# Reshaping a minibinder against a DUF1844 domain-containing protein

The surface this binder covers is built from helices and adjoining loops, and it mixes nonpolar side chains, glycines and charged residues. It belongs to a DUF1844 domain-containing protein from the Terrabacteria group. All structures and effects on binding described here are computed, not measured.

Target sequence: MTMADNEPQEPHEQLADTVELLRWIIGVLGGSAWQNLGLIPNPATKKVARNLDDARLAIDAAASLIEHLKPRVDETERRELDTLLANLRLNFVEQQAKSEQPG

Starting 80-residue binder: SPLTLREKYARAAAELIAIAKSPIDDVEELKRRMREVVRKYFGELGEELLDSYARLAEGFSPTLFKMMIYGFAYALSKLV

This is the structural model for those sequences.
């Protein structure tokens, strides 16, 4: 049995298991966190949109999913997931400190 | 008729996911492939967004950088 002639790769082939889905979601949450920390200007408007509550939510959710992913990947990837989470948390603390400057 | 922003995003995201799942293990090559994609669909605005992401991902291994390509695809969706 074959897929349709010259068929593109179907999503079920590219995201066939939950481990890869978790990688996808963690990456999205990481990117969302960076945006909500004000670290990525909108290229059209040149403005940043800082929302520290949403950044915190994205980081906490990513951390929870990372705990589920770690037992299913090799030691190299586990260390890299720790690196990602450290990156997000350090940036959060830095942006939080900037937002606490007195007027 | 020309592609809508939604259509451009869908095609760019598919190509970016393919890059993330590829066997490429060199971050500079990953960035080069991503630049070709975003230039094709979004021009200079896509390239500026990529530059911002690449600065934040400085020093990431190829494995971690590939994971962040998914975050970049999400960021593109906010250009609509």
């Amino acid at each position: 049995m074959t897929m349709a002639d010259n068929e593109p790769q179907e999503p079920h082939e590219q995201l066939a298991d939950t481990v890869e889905l978790l990688r996808w979601i963690i990456g999205v949450l990481g990117g969302s966190a960076w945006q909500n920390l004000g670290l990525i200007p909108n290229p059209a408007t040149k403005k940043v949109a800082r929302n520290l509550d949403d950044a915190r939510l994205a980081i906490d959710a990513a951390a929870s999913l990372i705990e589920h992913l770690k037992p299913r990947v090799d030691e190299t990837e586990r260390r890299e997931l720790d690196t990602l989470l450290a990156n997000l948390r350090l940036n959060f603390v830095e942006q939080q400190a900037k937002s606490e400057q007195p007027g | 008729s020309p592609l809508t922003l939604r259509e451009k995003y869908a095609r760019a995201a598919a190509e970016l996911i393919a890059i993330a799942k590829s066997p490429i293990d060199d971050v500079e090559e990953l960035k080069r492939r991503m630049r070709e994609v975003v230039r094709k669909y979004f021009g200079e605005l896509g390239e500026e967004l990529l530059d911002s992401y690449a600065r934040l991902a400085e020093g990431f291994s190829p494995t971690l950088f590939k994971m962040m390509i998914y975050g970049f695809a999400y960021a593109l969706s906010k250009l609509v």

Each variant is made from the incumbent, the best design so far, and compared with it.

## Variant 1

Helix 4 takes Y to M at position 70 and A to S at 75. Y70 hydrogen-bonds to target E20 and touches R23 and W24; A75 grazes target Q35. There is reason to expect that the pair strengthens binding, and both changes are kept. M70 retains only target W24, which binder K21 also reaches. S75 forms a possibly helpful hydrogen bond to target Q35.

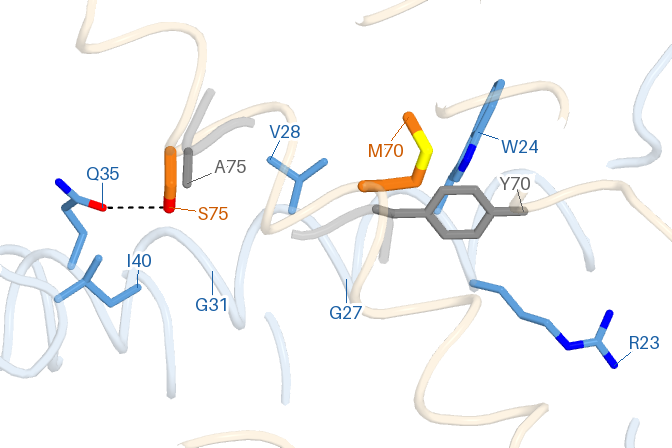
Y70M and A75S near target W24 and Q35, with old side chains gray, new ones orange and target residues blue. The close-ups each come from a single predicted structure, whose polar contacts are dashed; only those that persist from model to model count as bonds in the text.

## Variant 2

The changes are L to G at position 49, which rests on target P43, and M to A at 67, which meets target R23, I26 and L81. This variant is predicted to bind far worse. The binder sits differently, with A67 against target W24 and G27, probably because two nonpolar supports are gone.

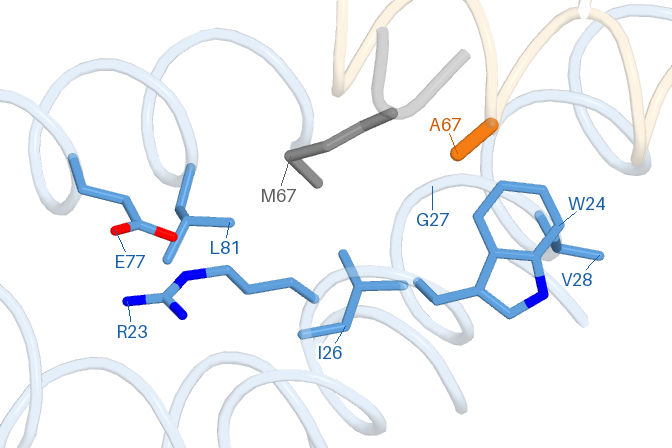
M67A among target R23, I26 and L81.

## Variant 3

This variant combines K to D at position 21, L to E at 56 and L to V at 64. K21 touches target W24; L56, target W34, L39 and I40; and L64, target L84. In simulations it binds far less favorably than the incumbent. The binder shifts: D21 disengages, V64 meets target E80, and E56 keeps only target W34. A carboxylate may suit that nonpolar patch poorly.

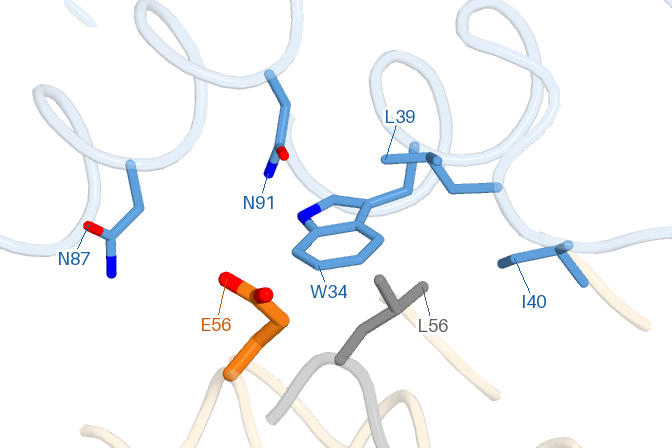
L56E beside target W34, L39 and I40.

## Variant 4

I to R at position 17 accompanies L to V at 45 and L to F at 56. The old residues touch, respectively, target W24, the P43–A44 loop and the W34 patch. Much weaker binding is expected. R17 keeps its partner, V45 nearly loses the loop, and F56 reaches target N87 and N91. Its bulk may explain an accompanying shift of the binder.

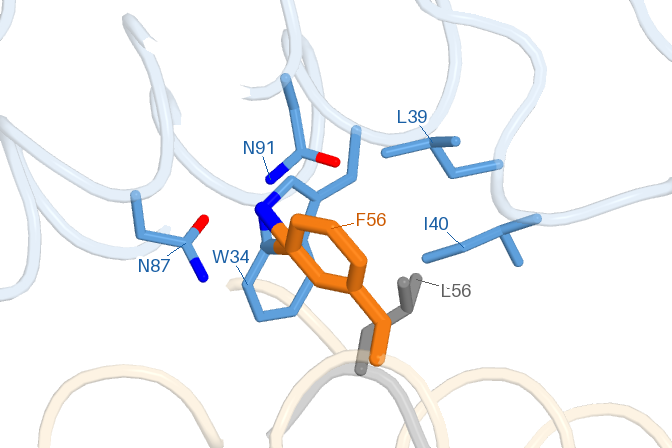
L56F with target W34, N87 and N91.

## Variant 5

The changes are T to R at position 63, which skims target E77 and E80, and M to P at 70, on target W24. The variant is predicted to bind better and becomes the incumbent. R63 forms salt bridges with target D74, E77 and E80, while P70 stays on target W24. Charge pairing is a plausible cause, though proline may contribute.

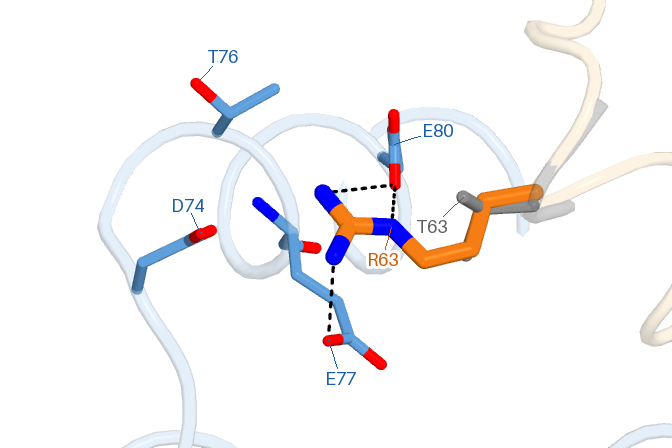
T63R facing target D74, E77 and E80.

## Variant 6

F to Y at position 60 joins M to V at 68 and L to V at 79. F60 contacts target W34, T83, L84 and N87; M68, target G30, W34 and L84; and L79, target P43. Modelled binding is far less favorable than the incumbent's. V79 keeps its contact, but Y60 and V68 retain only target W34, suggesting that the surrounding packing matters.

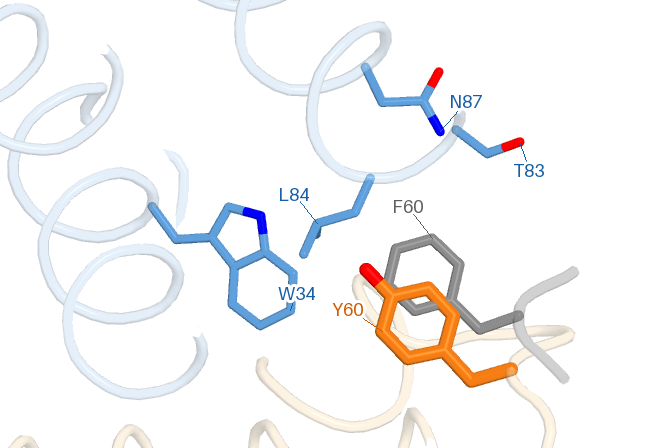
F60Y near target W34, T83, L84 and N87.

## Variant 7

The changes are L to I at position 49, L to M at 56 and P to E at 70. The old residues lie, respectively, on target I40 and P43, the W34 patch, and W24. There is reason to expect weaker binding. The new side chains occupy similar sites, but salt bridges to target K46 and D74 disappear, and binder R63 approaches target R23. The cost may be electrostatic.

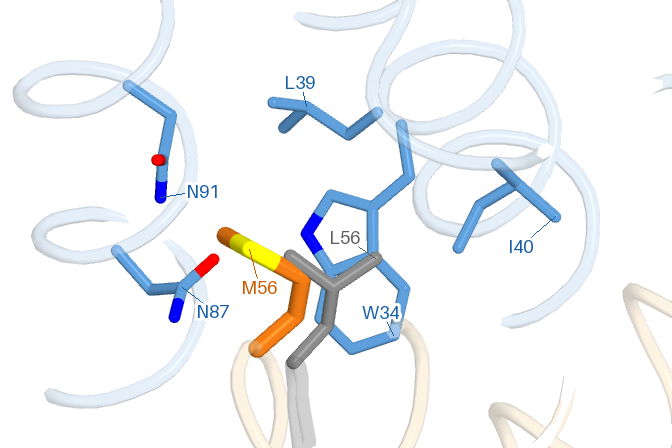
L56M beside target W34, L39 and N91.

## Variant 8

A to T at position 57, which grazes target W34, comes with L to D at 64, which contacts target E80, T83 and L84. The variant is predicted to bind about as well, so the incumbent stays. D64 keeps only target E80, while T57 settles against target W34, perhaps compensating.

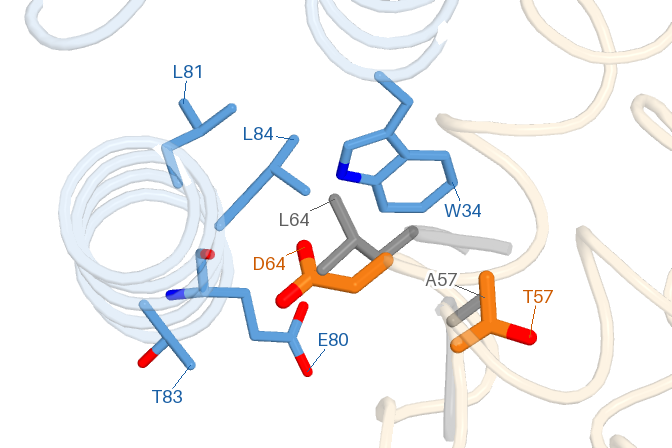
L64D and A57T near target W34, E80 and L84.

## Variant 9

The changes are R to K at position 55, which hydrogen-bonds to the backbone of target L39, and L to M at 79, on target P43. In simulations the variant binds about as favorably as the incumbent, which remains. M79 preserves its contact; K55 loses the hydrogen bond, which seems dispensable.

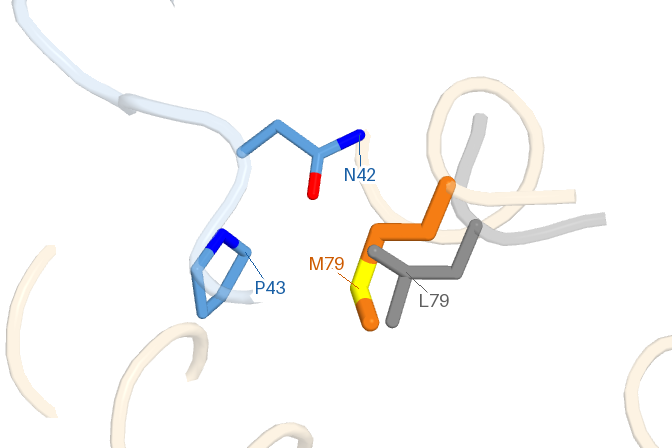
L79M beside target N42 and P43.

## Variant 10

This variant makes R to Y at position 55, L to N at 56 and R to H at 63. The old residues engage the target's L39 backbone, W34 patch and acidic cluster, respectively. Binding is expected to be neither stronger nor weaker, and nothing is kept. Y55 disengages, but N56 hydrogen-bonds to target L39's backbone and H63 to target E77, possibly offsetting the lost salt bridges.

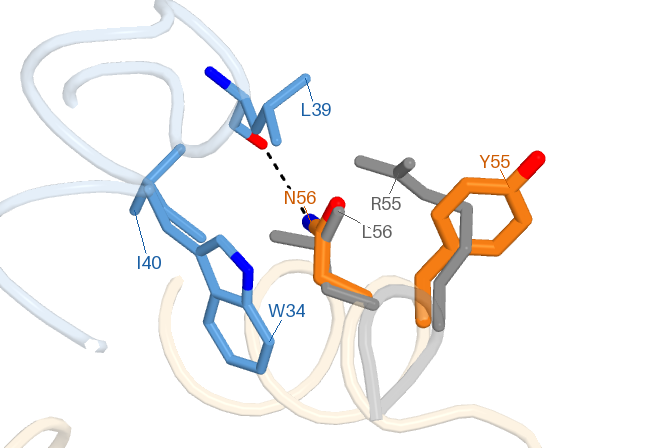
L56N and R55Y near target W34, L39 and I40.

## Variant 11

M to W at position 68, which meets target G30, W34 and L84, is paired with P to M at 70, on target W24. The variant is predicted to bind far worse. W68 adds target G27 and G31, but binder F60 loses target T83 and L84. Since M70 served in an earlier incumbent, crowding by tryptophan is the likelier cause.

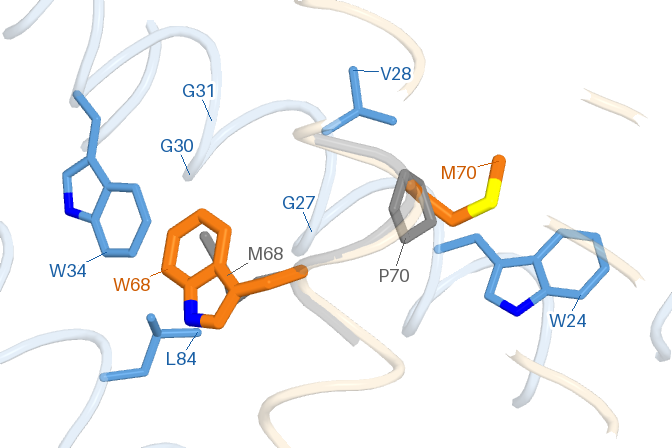
M68W and P70M along target W24, G30 and W34.

## Variant 12

The changes are L to P at position 45, on target P43 and A44, and Y to K at 74, on target S32. Simulated binding roughly matches the incumbent's, and neither change is kept. P45 still touches target P43, and K74 brushes target V28. The lost contacts probably contribute little.

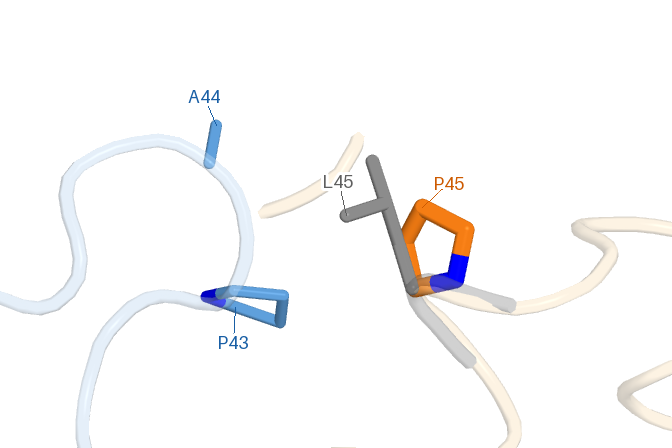
L45P beside target P43 and A44.

## Variant 13

Y to W at position 53 accompanies G to L at 71. Y53 lies against target G31, W34 and I40; G71 skims target G27, V28 and G31. There is reason to expect much weaker binding. W53 keeps its partners and L71 presses on target V28, G31 and S32, but binder M68 loses target L84. The added bulk may wedge the helices apart.

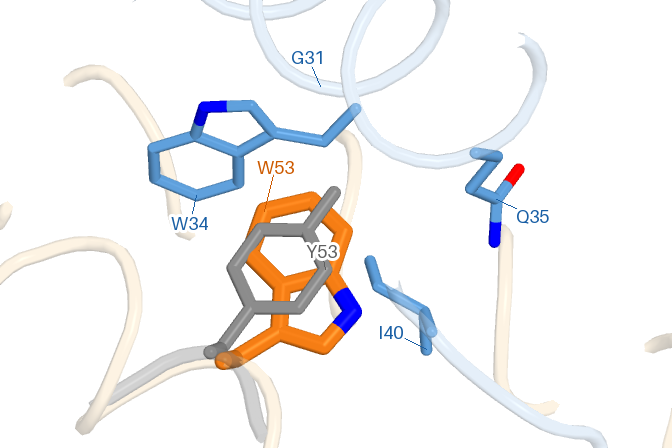
Y53W against target G31, W34 and I40.

## Variant 14

The changes are L to V at position 56, on the target's W34 patch; A to I at 73, which has no lasting contact; and S to V at 75, which hydrogen-bonds to target Q35. The variant is predicted to bind better, and all three are kept. V56 holds target W34 and L39, I73 grazes target W24, and V75 lies against target Q35 and I40. Nonpolar packing may outweigh the lost hydrogen bond, but no change is isolated.

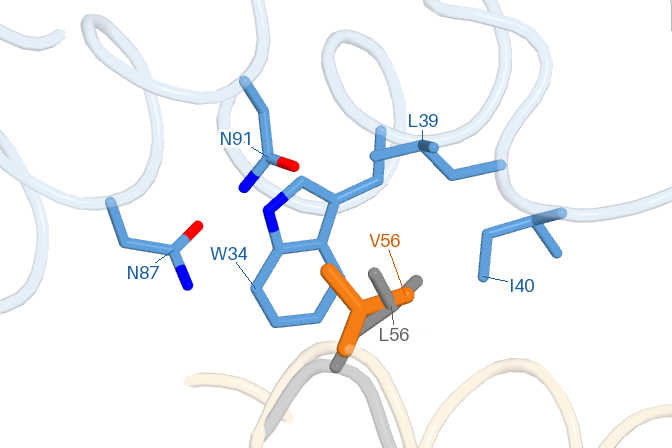
L56V near target W34, L39 and I40.

## Variant 15

M to L at position 67, on target R23 and L81, joins Y to E at 74, on target V28 and S32. In simulations the variant binds about as favorably as the incumbent, which stands. L67 meets target R23 and I26, apparently an adequate substitute, and E74 retains target V28.

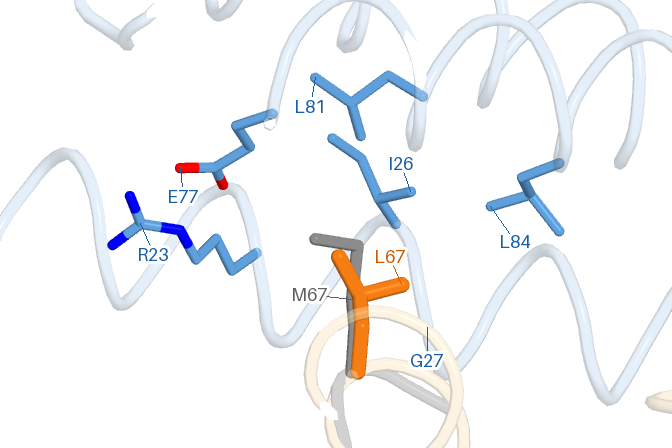
M67L among target R23, I26 and L81.

## Variant 16

The changes are S to V at position 52, which skims target L39, I40 and P41, and M to Y at 67, on target R23 and L81. Binding is expected to stay about the same, and neither is kept. V52 rests on target I40 and P41, and Y67 hydrogen-bonds to target E77. Losses elsewhere, at target E80, T83 and N87, may cancel these gains.

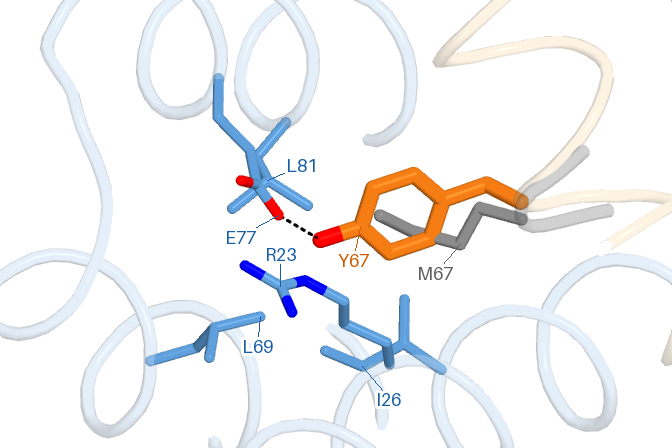
M67Y near target R23, E77 and L81.

## The final design

Variant 14 is the best overall, with far better predicted binding than the start. It carries V56, R63, P70, I73 and V75.

Final sequence: SPLTLREKYARAAAELIAIAKSPIDDVEELKRRMREVVRKYFGELGEELLDSYARVAEGFSPRLFKMMIPGFIYVLSKLV

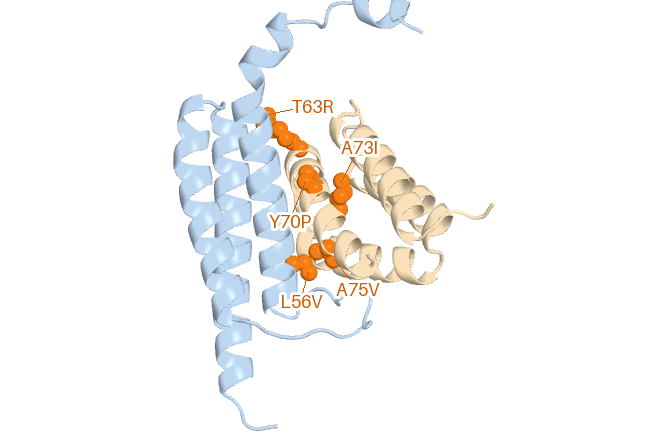
The final complex, with the target pale blue, the binder pale orange and side chains that differ from the start as orange spheres.

## What this target wants

The predictions favor a closely fitted, largely nonpolar core around target W34: binder Y53 and F60 as aromatics, flexible M68, and compact V56, with V75 nearby. They also favor a sizeable side chain at binder position 67, where M, L and Y all serve, and a partner at 63, such as arginine, for the target's acidic cluster. Binder positions 55 and 74 appear permissive.

Because changes come in groups, the cautions are inferences. The predictions argue against adding bulk at binder positions 53, 68 and 71, which face the target's glycine-rich helix, against a negative charge or large ring at 56, and against stripping away the packing at 49, 60, 67 and 68.